# Antibody substitutions at the surface of YajC

The antibody Fv described here covered a mostly β-stranded surface of the preprotein translocase subunit YajC from Bacillaceae, where aromatic and aliphatic side chains lay among polar and charged ones. All structures and effects below were predicted, and none rests on a binding measurement.

Target: MVVIQYFDNTLLVLTQLVRQIPSVGDDIKIKGRKGKVISVTEMEGNIVRINVAFEKNHQKTIPLIR

Starting design: VH: EVQLVQSGAEVKKPGESLRISCKGSGYDFTLFSIEWVRQMPGKGLEWMGDIFSYYSNTNYSPSFQGHVTISADKSISTAYLQWSSLKASDTAMYYCARLGITTGQAFQYWGQGTLVTVSS VL: DIVMTQTPLSLPVTPGEPASISCKSSQSLFNDYTDDYDLTWYLQKPGQSPQLLIYWASSRASGVPDRFSGSGSGTDFTLKISRVEAEDVGVYYCQNEYERPFTFGQGTKLEIK

Co-folded model of the target and the binder:
């Protein structure tokens, strides 16, 4: 089990305990926003930081989620 | 053994500045945000904002934007909440909190609170 | 901003009887990544910091007695206490953790009458 932290640039979007780590290039959807995994970085303590290139929603600011 | 320990109670006058602190221990402080929550006397909880210290990414509730400053010193695992000029309406209990890792997005860890009293 | 509306705001209860608290959000809190609702319940006992009771609308936090249960979906959520005990006195808050600002309900003060 690994803790994943999903980022939109420097904004922490979601922290989640998972069994499998996404790969660079994978498509992902979080709270209605589609995106693509652009980097996967292993951190200490079984934490993996994942940067996602999210699609910008029409007429909506980037969601401030955790 | 995650712990959030806040600075002690403050009694201040209107117009004075103040910085209160929240020190995190038992985990890598740079990997989790610190959340700030206000509770005015006899009132409910209000989310004020948060900081992710690794990137110094700070987010404010619209109600608090421009009224307080949230910051952190990651070298000492400490987040701060700061006023440049206190008002009587800033009298409240202030909590810091941190998200849990197995509890979804819930605030699993809470500091003991810092009571700020601003006498008009 | 997501508005969280709790009812009732004051809840006097006879010990041993059930209690129910409603929380309604102004939009769905469904997290399509986790297939859970980002709705959390806290209890703040007198003189204490808030403590986590329920996460994901229905999951009990560690150490929380099974007389506490959460339910609901979409925008309508309920916290139930099957048999109220004296130690349950305090203020109950629901919170949106779907998106910033992470707003709280107004609180429901549970009292022994």
């Amino acid at each position: 089990m690994v803790v994943i932290q999903y980022f939109d640039n420097t904004l922490l979007v979601l922290t989640q305990l998972v069994r499998q780590i996404p790969s660079v290039g994978d498509d992902i959807k979080i709270k209605g926003r589609k995106g693509k995994v652009i980097s996967v970085t292993e951190m200490e303590g079984n934490i993996v930081r994942i940067n996602v290139a999210f699609e910008k929603n029409h007429q909506k600011t980037i969601p401030l989620i955790r | 053994e995650v712990q959030l320990v806040q600075s002690g109670a403050e009694v201040k006058k209107p117009g004075e500045s103040l910085r209160i602190s929240c020190k995190g221990s038992g985990y890598d402080f740079t990997l989790f945000s610190i959340e700030w929550v206000r509770q005015m006397p006899g009132k409910g909880l209000e989310w004020m904002g948060d900081i992710f210290s690794y990137y110094s990414n700070t987010n404010y509730s619209p109600s608090f934007q421009g009224h307080v400053t949230i910051s952190a010193d990651k070298s000492i695992s400490t987040a701060y909440l700061q006023w440049s000029s206190l008002k009587a309406s800033d009298t409240a209990m202030y909590y810091c909190a941190r998200l849990g890792i197995t509890t979804g997005q819930a605030f699993q860890y809470w500091g003991q609170g810092t009571l700020v009293t601003v006498s008009s | 901003d997501i508005v969280m509306t709790q009812t009732p705001l004051s809840l006097p209860v006879t010990p041993g009887e059930p209690a129910s608290i409603s929380c309604k959000s102004s939009q769905s809190l469904f997290n399509d990544y986790t297939d859970d609702y980002d709705l959390t319940w806290y209890l703040q006992k007198p003189g204490q910091s808030p403590q986590l009771l329920i996460y994901w609308a229905s999951s009990r936090a560690s150490g929380v007695p099974d007389r506490f249960s959460g339910s609901g979906s979409g925008t309508d959520f309920t916290l139930k206490i099957s048999r109220v005990e004296a130690e349950d006195v305090g203020v109950y808050y629901c919170q949106n953790e779907y998106e910033r600002p992470f707003t709280f309900g107004q609180g429901t003060k549970l009292e022994i009458k």

H: and L: mark the binder's heavy and light chains, and target residues have no prefix. Numbering is sequential along each chain. Each mutant was made from, and compared with, the working design, meaning the best so far.

## 1. H:Y55E, H:I101Y, L:Y98D

H:Y55 in CDR-H2 lay against F7 and T10, and H:I101 in CDR-H3 against V3. L:Y98 in CDR-L3 held K31 through packing and a hydrogen bond from its own backbone. The modelled interaction got much weaker. No reliable pose emerged, though replacing tyrosines with acids may have removed useful packing.

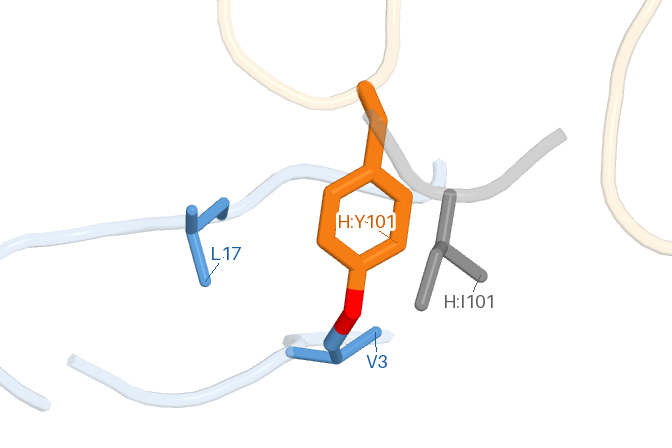
H:I101Y is shown with the old side chain gray, the new one orange, and target V3 and L17 blue. Dashes in these pictures mark polar contacts in a single prediction; a bond that most other predictions lack is treated as absent in the text.

## 2. L:D38Q

L:D38 in CDR-L1 formed a salt bridge with K31. Glutamine brought a large predicted loss. Its contacts were uncertain, but a neutral amide cannot form that bridge, and this design probably depended on it.

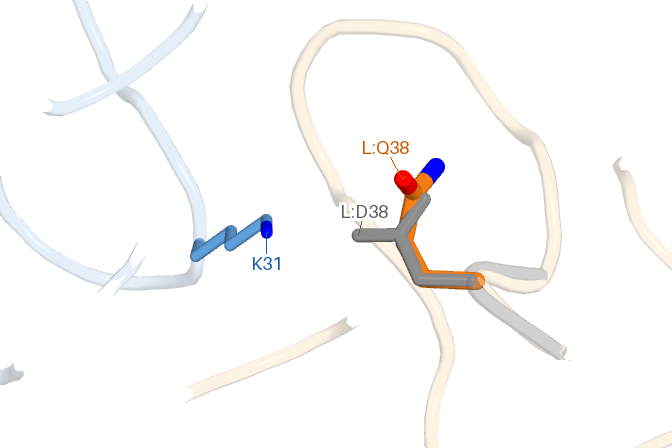
L:D38Q is overlaid on the earlier pose beside K31.

## 3. H:Y54F, H:Y55L, H:Q105A

H:Y54 in CDR-H2 rested on R49, and H:Y55 on F7 and T10. H:Q105 in CDR-H3 touched L14 and hydrogen-bonded to the T15 backbone. The set was predicted to be strongly deleterious, and the complex was left unresolved. Each substitution removed a polar group, but none could be blamed individually.

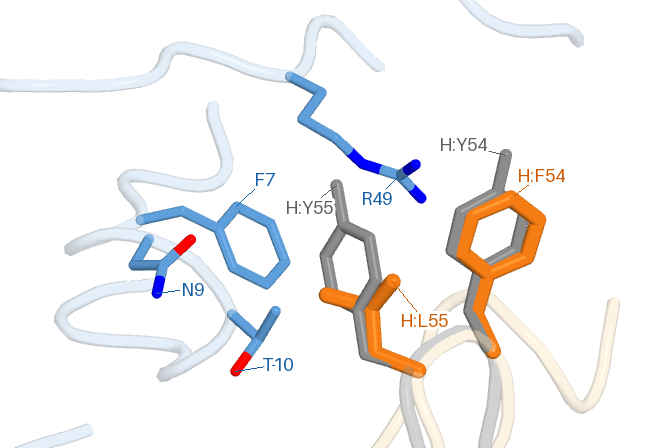
H:Y55L and H:Y54F are overlaid on the earlier pose near F7, N9, T10 and R49.

## 4. H:F32Y, H:N59G, L:Y98G

H:F32 in CDR-H1 met I47, H:N59 in CDR-H2 grazed L11, and L:Y98 held K31. By the model, this mutant was far less likely to bind. It had no dependable placement; the glycines may have cost packing and loosened their loops.

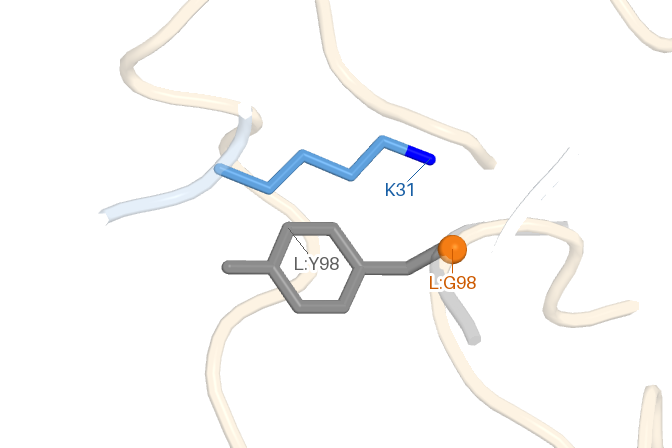
L:Y98G is superimposed on the earlier pose at K31.

## 5. L:D38L

Leucine replaced the aspartate paired with K31. This was expected to reduce affinity sharply. New contacts could not be assigned, but as with glutamine, depriving the lysine of its acidic partner was the likely cause.

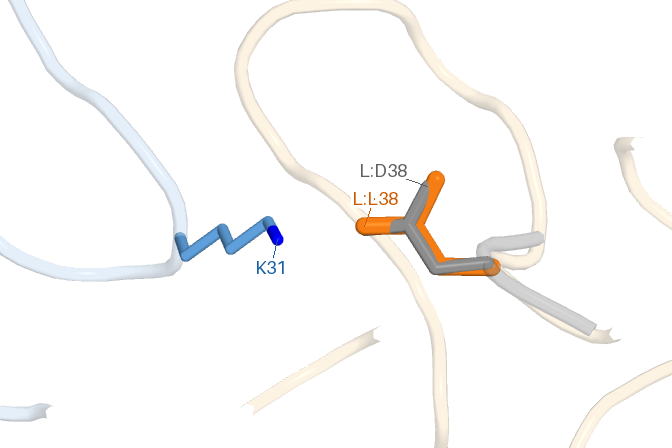
L:D38L appears beside K31 in the earlier pose.

## 6. H:E35Y

H:E35 in CDR-H1 had no consistent target contact. A large predicted loss followed its replacement. The contacts did not explain this, although a bulky ring might have disturbed the neighbouring loops.

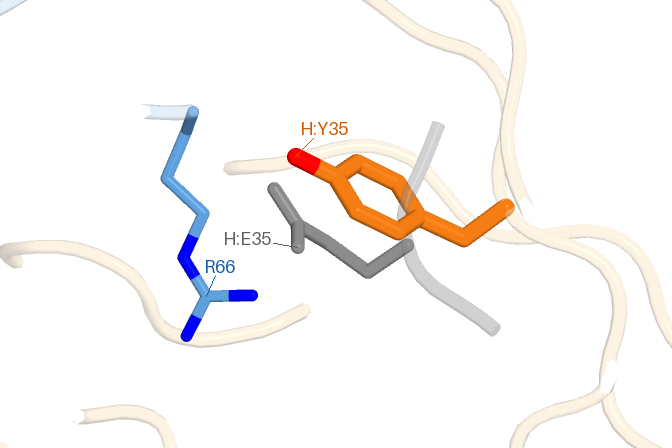
H:E35Y is shown with R66.

## 7. H:L31M, H:Y55W, L:D38Q

H:L31 in CDR-H1 sat against M43 and I47, its backbone hydrogen-bonded to Q5. H:Y55 covered F7 and T10, and L:D38 paired with K31. The modelled interaction became far weaker, with no trustworthy pose. L:D38Q alone had already been costly, so the other substitutions could not be judged.

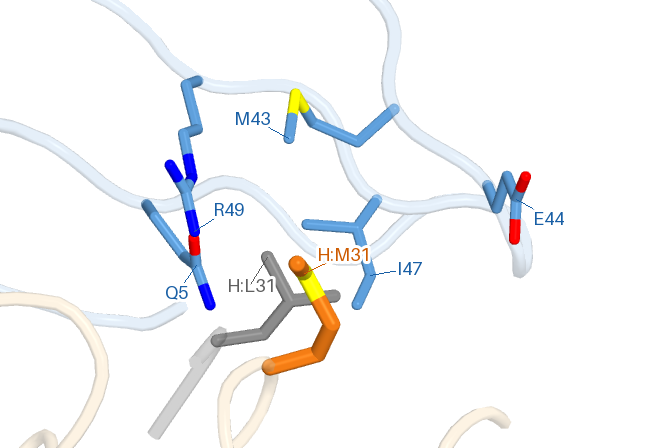
H:L31M is shown among Q5, M43, E44, I47 and R49.

## 8. H:S33D

H:S33 in CDR-H1 only brushed L12. Aspartate was predicted to be highly deleterious. Its placement was uncertain, but burying a charge near a leucine could have been unfavorable.

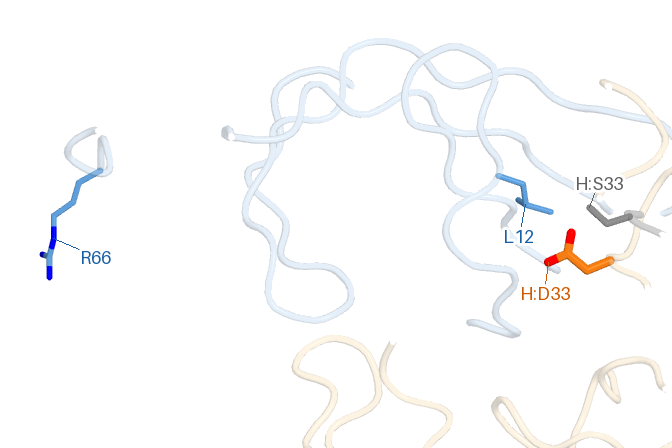
H:S33D is shown with L12 and R66.

## 9. L:Y98M

Methionine replaced the tyrosine lying against K31. Binding became much less likely, by the model, and no clear pose remained. A flexible side chain perhaps supported the lysine less well than a flat aromatic ring.

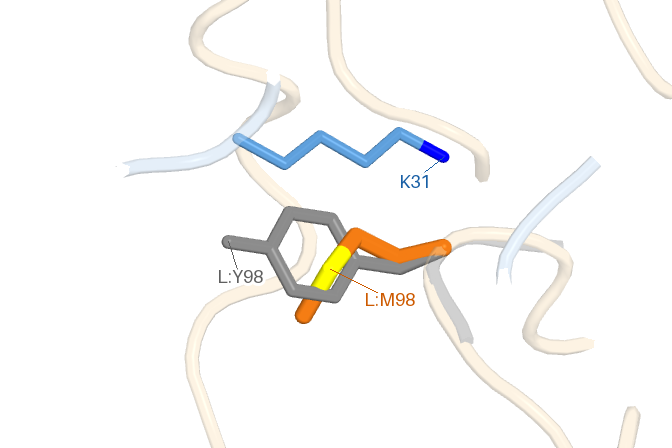
L:Y98M is laid onto the earlier pose beside K31.

## 10. H:F32Y

This substitution added a hydroxyl to the ring touching I47. It was expected to reduce affinity. The new contacts were unclear, though the hydroxyl may have suited that nonpolar spot poorly.

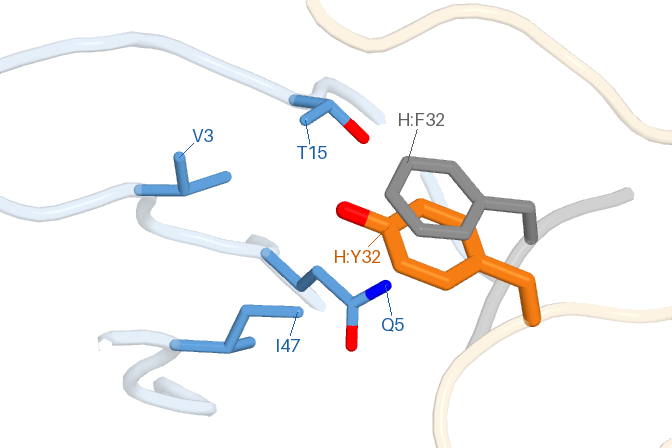
H:F32Y is shown with V3, Q5, T15 and I47.

## 11. H:S33A, H:F52W, H:Y54D

H:S33 grazed L12, while in CDR-H2, H:F52 lay against F7 and H:Y54 against R49. The predicted loss was large. Without a reliable structure, crowding by tryptophan could not be distinguished from lost tyrosine packing or an effect of alanine.

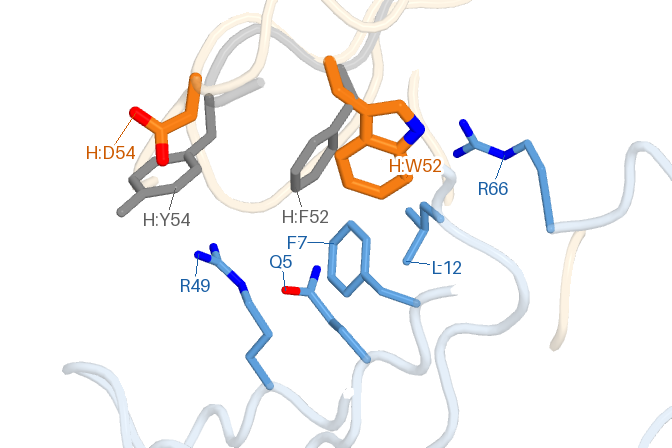
H:F52W and H:Y54D are overlaid on the earlier pose near F7, L12 and R49.

## 12. H:Y54L, H:Q105D, L:T34D

H:Y54 touched R49, H:Q105 engaged L14 and the T15 backbone, and L:T34 in CDR-L1 met Q16. Together the substitutions greatly weakened the modelled interaction. The pose was uncertain; among other possibilities, the shorter H:D105 could not donate glutamine's hydrogen bond.

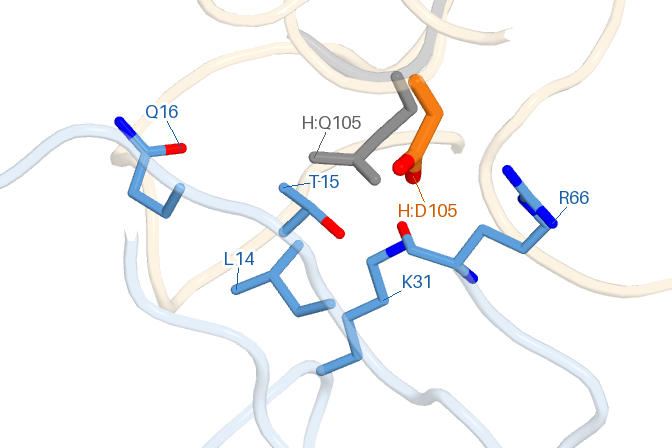
H:Q105D appears in the earlier pose near L14, T15 and Q16.

## 13. L:N31D, L:E97L, L:Y98D

All three positions bordered K31: L:N31 in CDR-L1 and L:Y98 lay against it, and L:E97 in CDR-L3 skimmed it. The combination was predicted to be severely deleterious and gave no settled pose. Losing the L:Y98 ring plausibly contributed, since every mutant lacking it fared poorly.

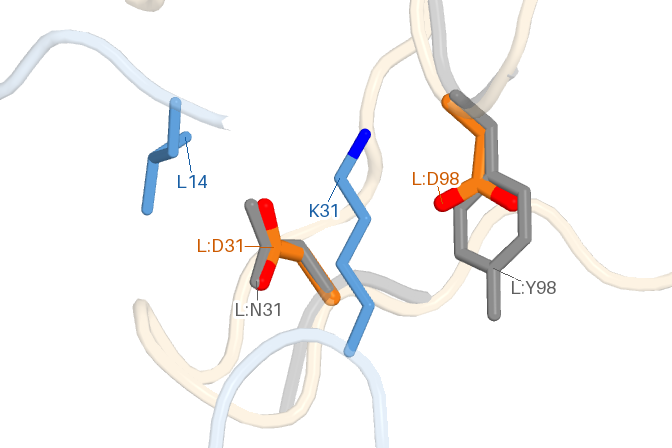
L:Y98D and L:N31D are shown with L14 and K31.

## 14. H:T30D, H:I101G, L:N31E

H:T30 in CDR-H1 made no lasting contact, H:I101 touched V3, and L:N31 touched K31. The modelled interaction got stronger, and this mutant replaced the starting sequence as the working design.

L:E31 lay against I30 and K31, forming a salt bridge to the lysine and a hydrogen bond to its backbone. The H:D30 backbone bonded to R49, while H:G101 only grazed V3 and T15. Elsewhere H:D28 met E44, H:T102 met L17 and H:Q105 packed against T15, but L:D32 let go of K31 and G32. Glutamate's reach and charge may have helped, although no substitution was tested alone.

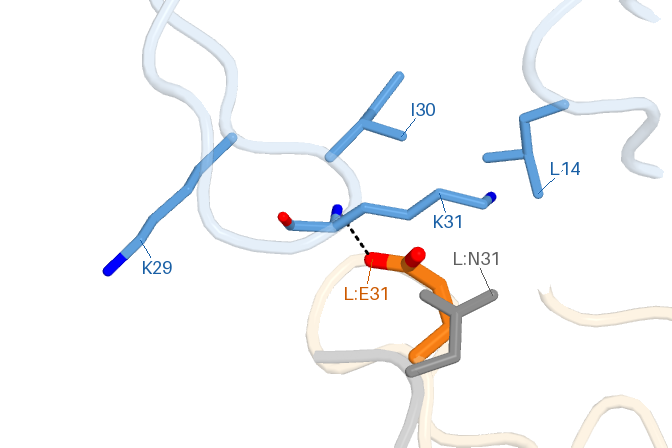
L:N31E is shown with L14, K29, I30 and K31.

## 15. H:L31Y, H:G104Y, L:T34Q

H:L31 contacted M43, E44 and I47 and kept its backbone bond to Q5. H:G104 in CDR-H3 brushed T15, and L:T34 rested on L14 and Q16. Affinity was expected to fall steeply. No dependable pose was found, but all three replacements were larger and may have crowded the interface.

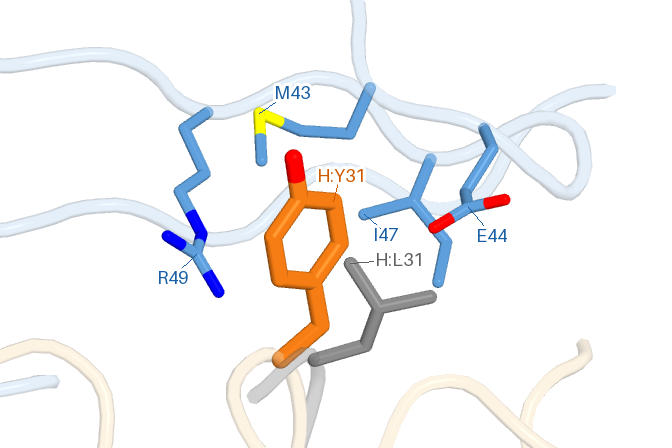
H:L31Y is overlaid on the earlier pose among M43, E44, I47 and R49.

## 16. L:T34S

Serine removed a methyl group from the residue touching L14 and Q16. The result was a large predicted loss. New contacts could not be established; with the loop arranged as it was here, threonine's packing against L14 may have mattered.

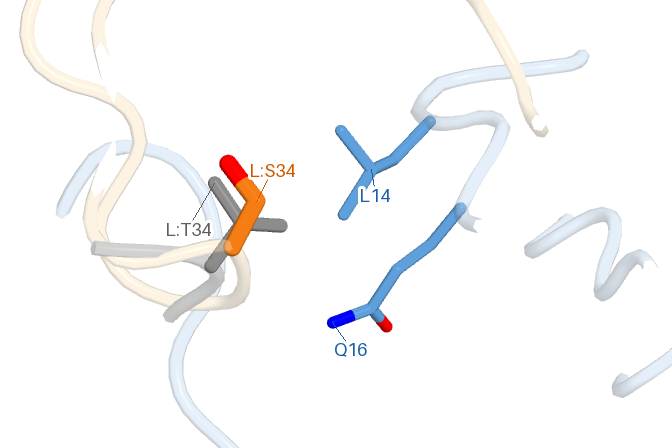
L:T34S is superimposed on the earlier pose beside L14 and Q16.

## 17. L:D38Q

In the working design, L:D38 no longer contacted the target consistently. Glutamine was predicted to be beneficial and was carried forward.

L:Q38 only skimmed L14. Nearby, L:D36 and L:W56 gained hydrogen bonds to Q16, with the tryptophan also packing there, while L:T34 left L14 and H:D28 lost its packing with E44. The reversal from mutant 2 probably arose because L:E31 now paired with K31, making the aspartate's charge dispensable.

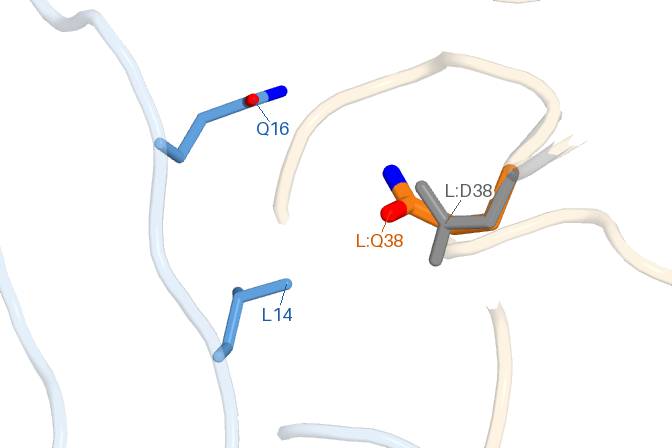
L:D38Q is shown with L14 and Q16.

## 18. L:T34S

L:T34 now lay against Q16 and hydrogen-bonded to it. Serine was expected to enhance affinity and joined the working design.

L:S34 still touched Q16, but without the hydrogen bond, and L:D36 and L:W56 lost their Q16 contacts. H:Q105 gained a further hydrogen bond to T15, and L:E31 reached L14. Unlike in mutant 16, threonine had already left L14, so its methyl may have become expendable. Only L:D38Q distinguished those two mutants.

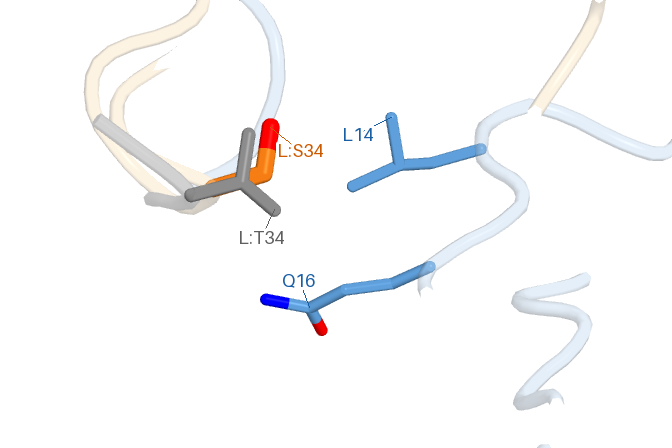
L:T34S is shown beside L14 and Q16.

## The resulting design

Mutant 18 was the best overall, with a large predicted gain over the start and a confidently modelled interface. It carried H:T30D, H:I101G, L:N31E, L:T34S and L:D38Q.

Final design: VH: EVQLVQSGAEVKKPGESLRISCKGSGYDFDLFSIEWVRQMPGKGLEWMGDIFSYYSNTNYSPSFQGHVTISADKSISTAYLQWSSLKASDTAMYYCARLGGTTGQAFQYWGQGTLVTVSS VL: DIVMTQTPLSLPVTPGEPASISCKSSQSLFEDYSDDYQLTWYLQKPGQSPQLLIYWASSRASGVPDRFSGSGSGTDFTLKISRVEAEDVGVYYCQNEYERPFTFGQGTKLEIK

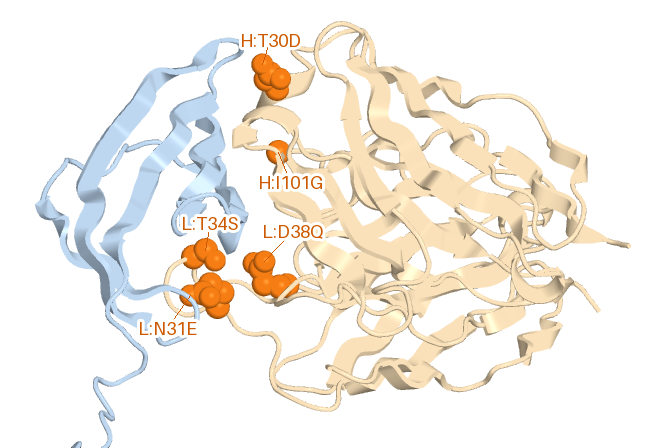
The whole complex is shown with the target pale blue, the binder pale orange and the substituted side chains as orange spheres.

## What the predictions favored

Around K31, the predictions favored an acidic partner, first L:D38 and later L:E31, together with the ring of L:Y98. Glutamine at L:38 helped only in a design carrying the new salt bridge, and serine at L:34 only after that glutamine, so a rejected substitution could be worth revisiting once its neighbours changed.

The exposed strands were matched by nonpolar and aromatic side chains: H:L31 on M43 and I47, H:F32 on I47, and H:F52 and H:Y55 on F7. L:Y33, never varied, covered Y6 and I28 through I30. Amides supplied hydrogen bonds, from H:Q105 to T15 and from the likewise unvaried H:N57 to T10.

Single substitutions argued against leaving K31 without an acid, trading the L:Y98 ring for methionine, or adding a hydroxyl at H:32, a negative charge at H:33 or a bulky ring at H:35. Replacements of the CDR-H2 aromatics always accompanied large predicted losses, though they were tested only in combinations.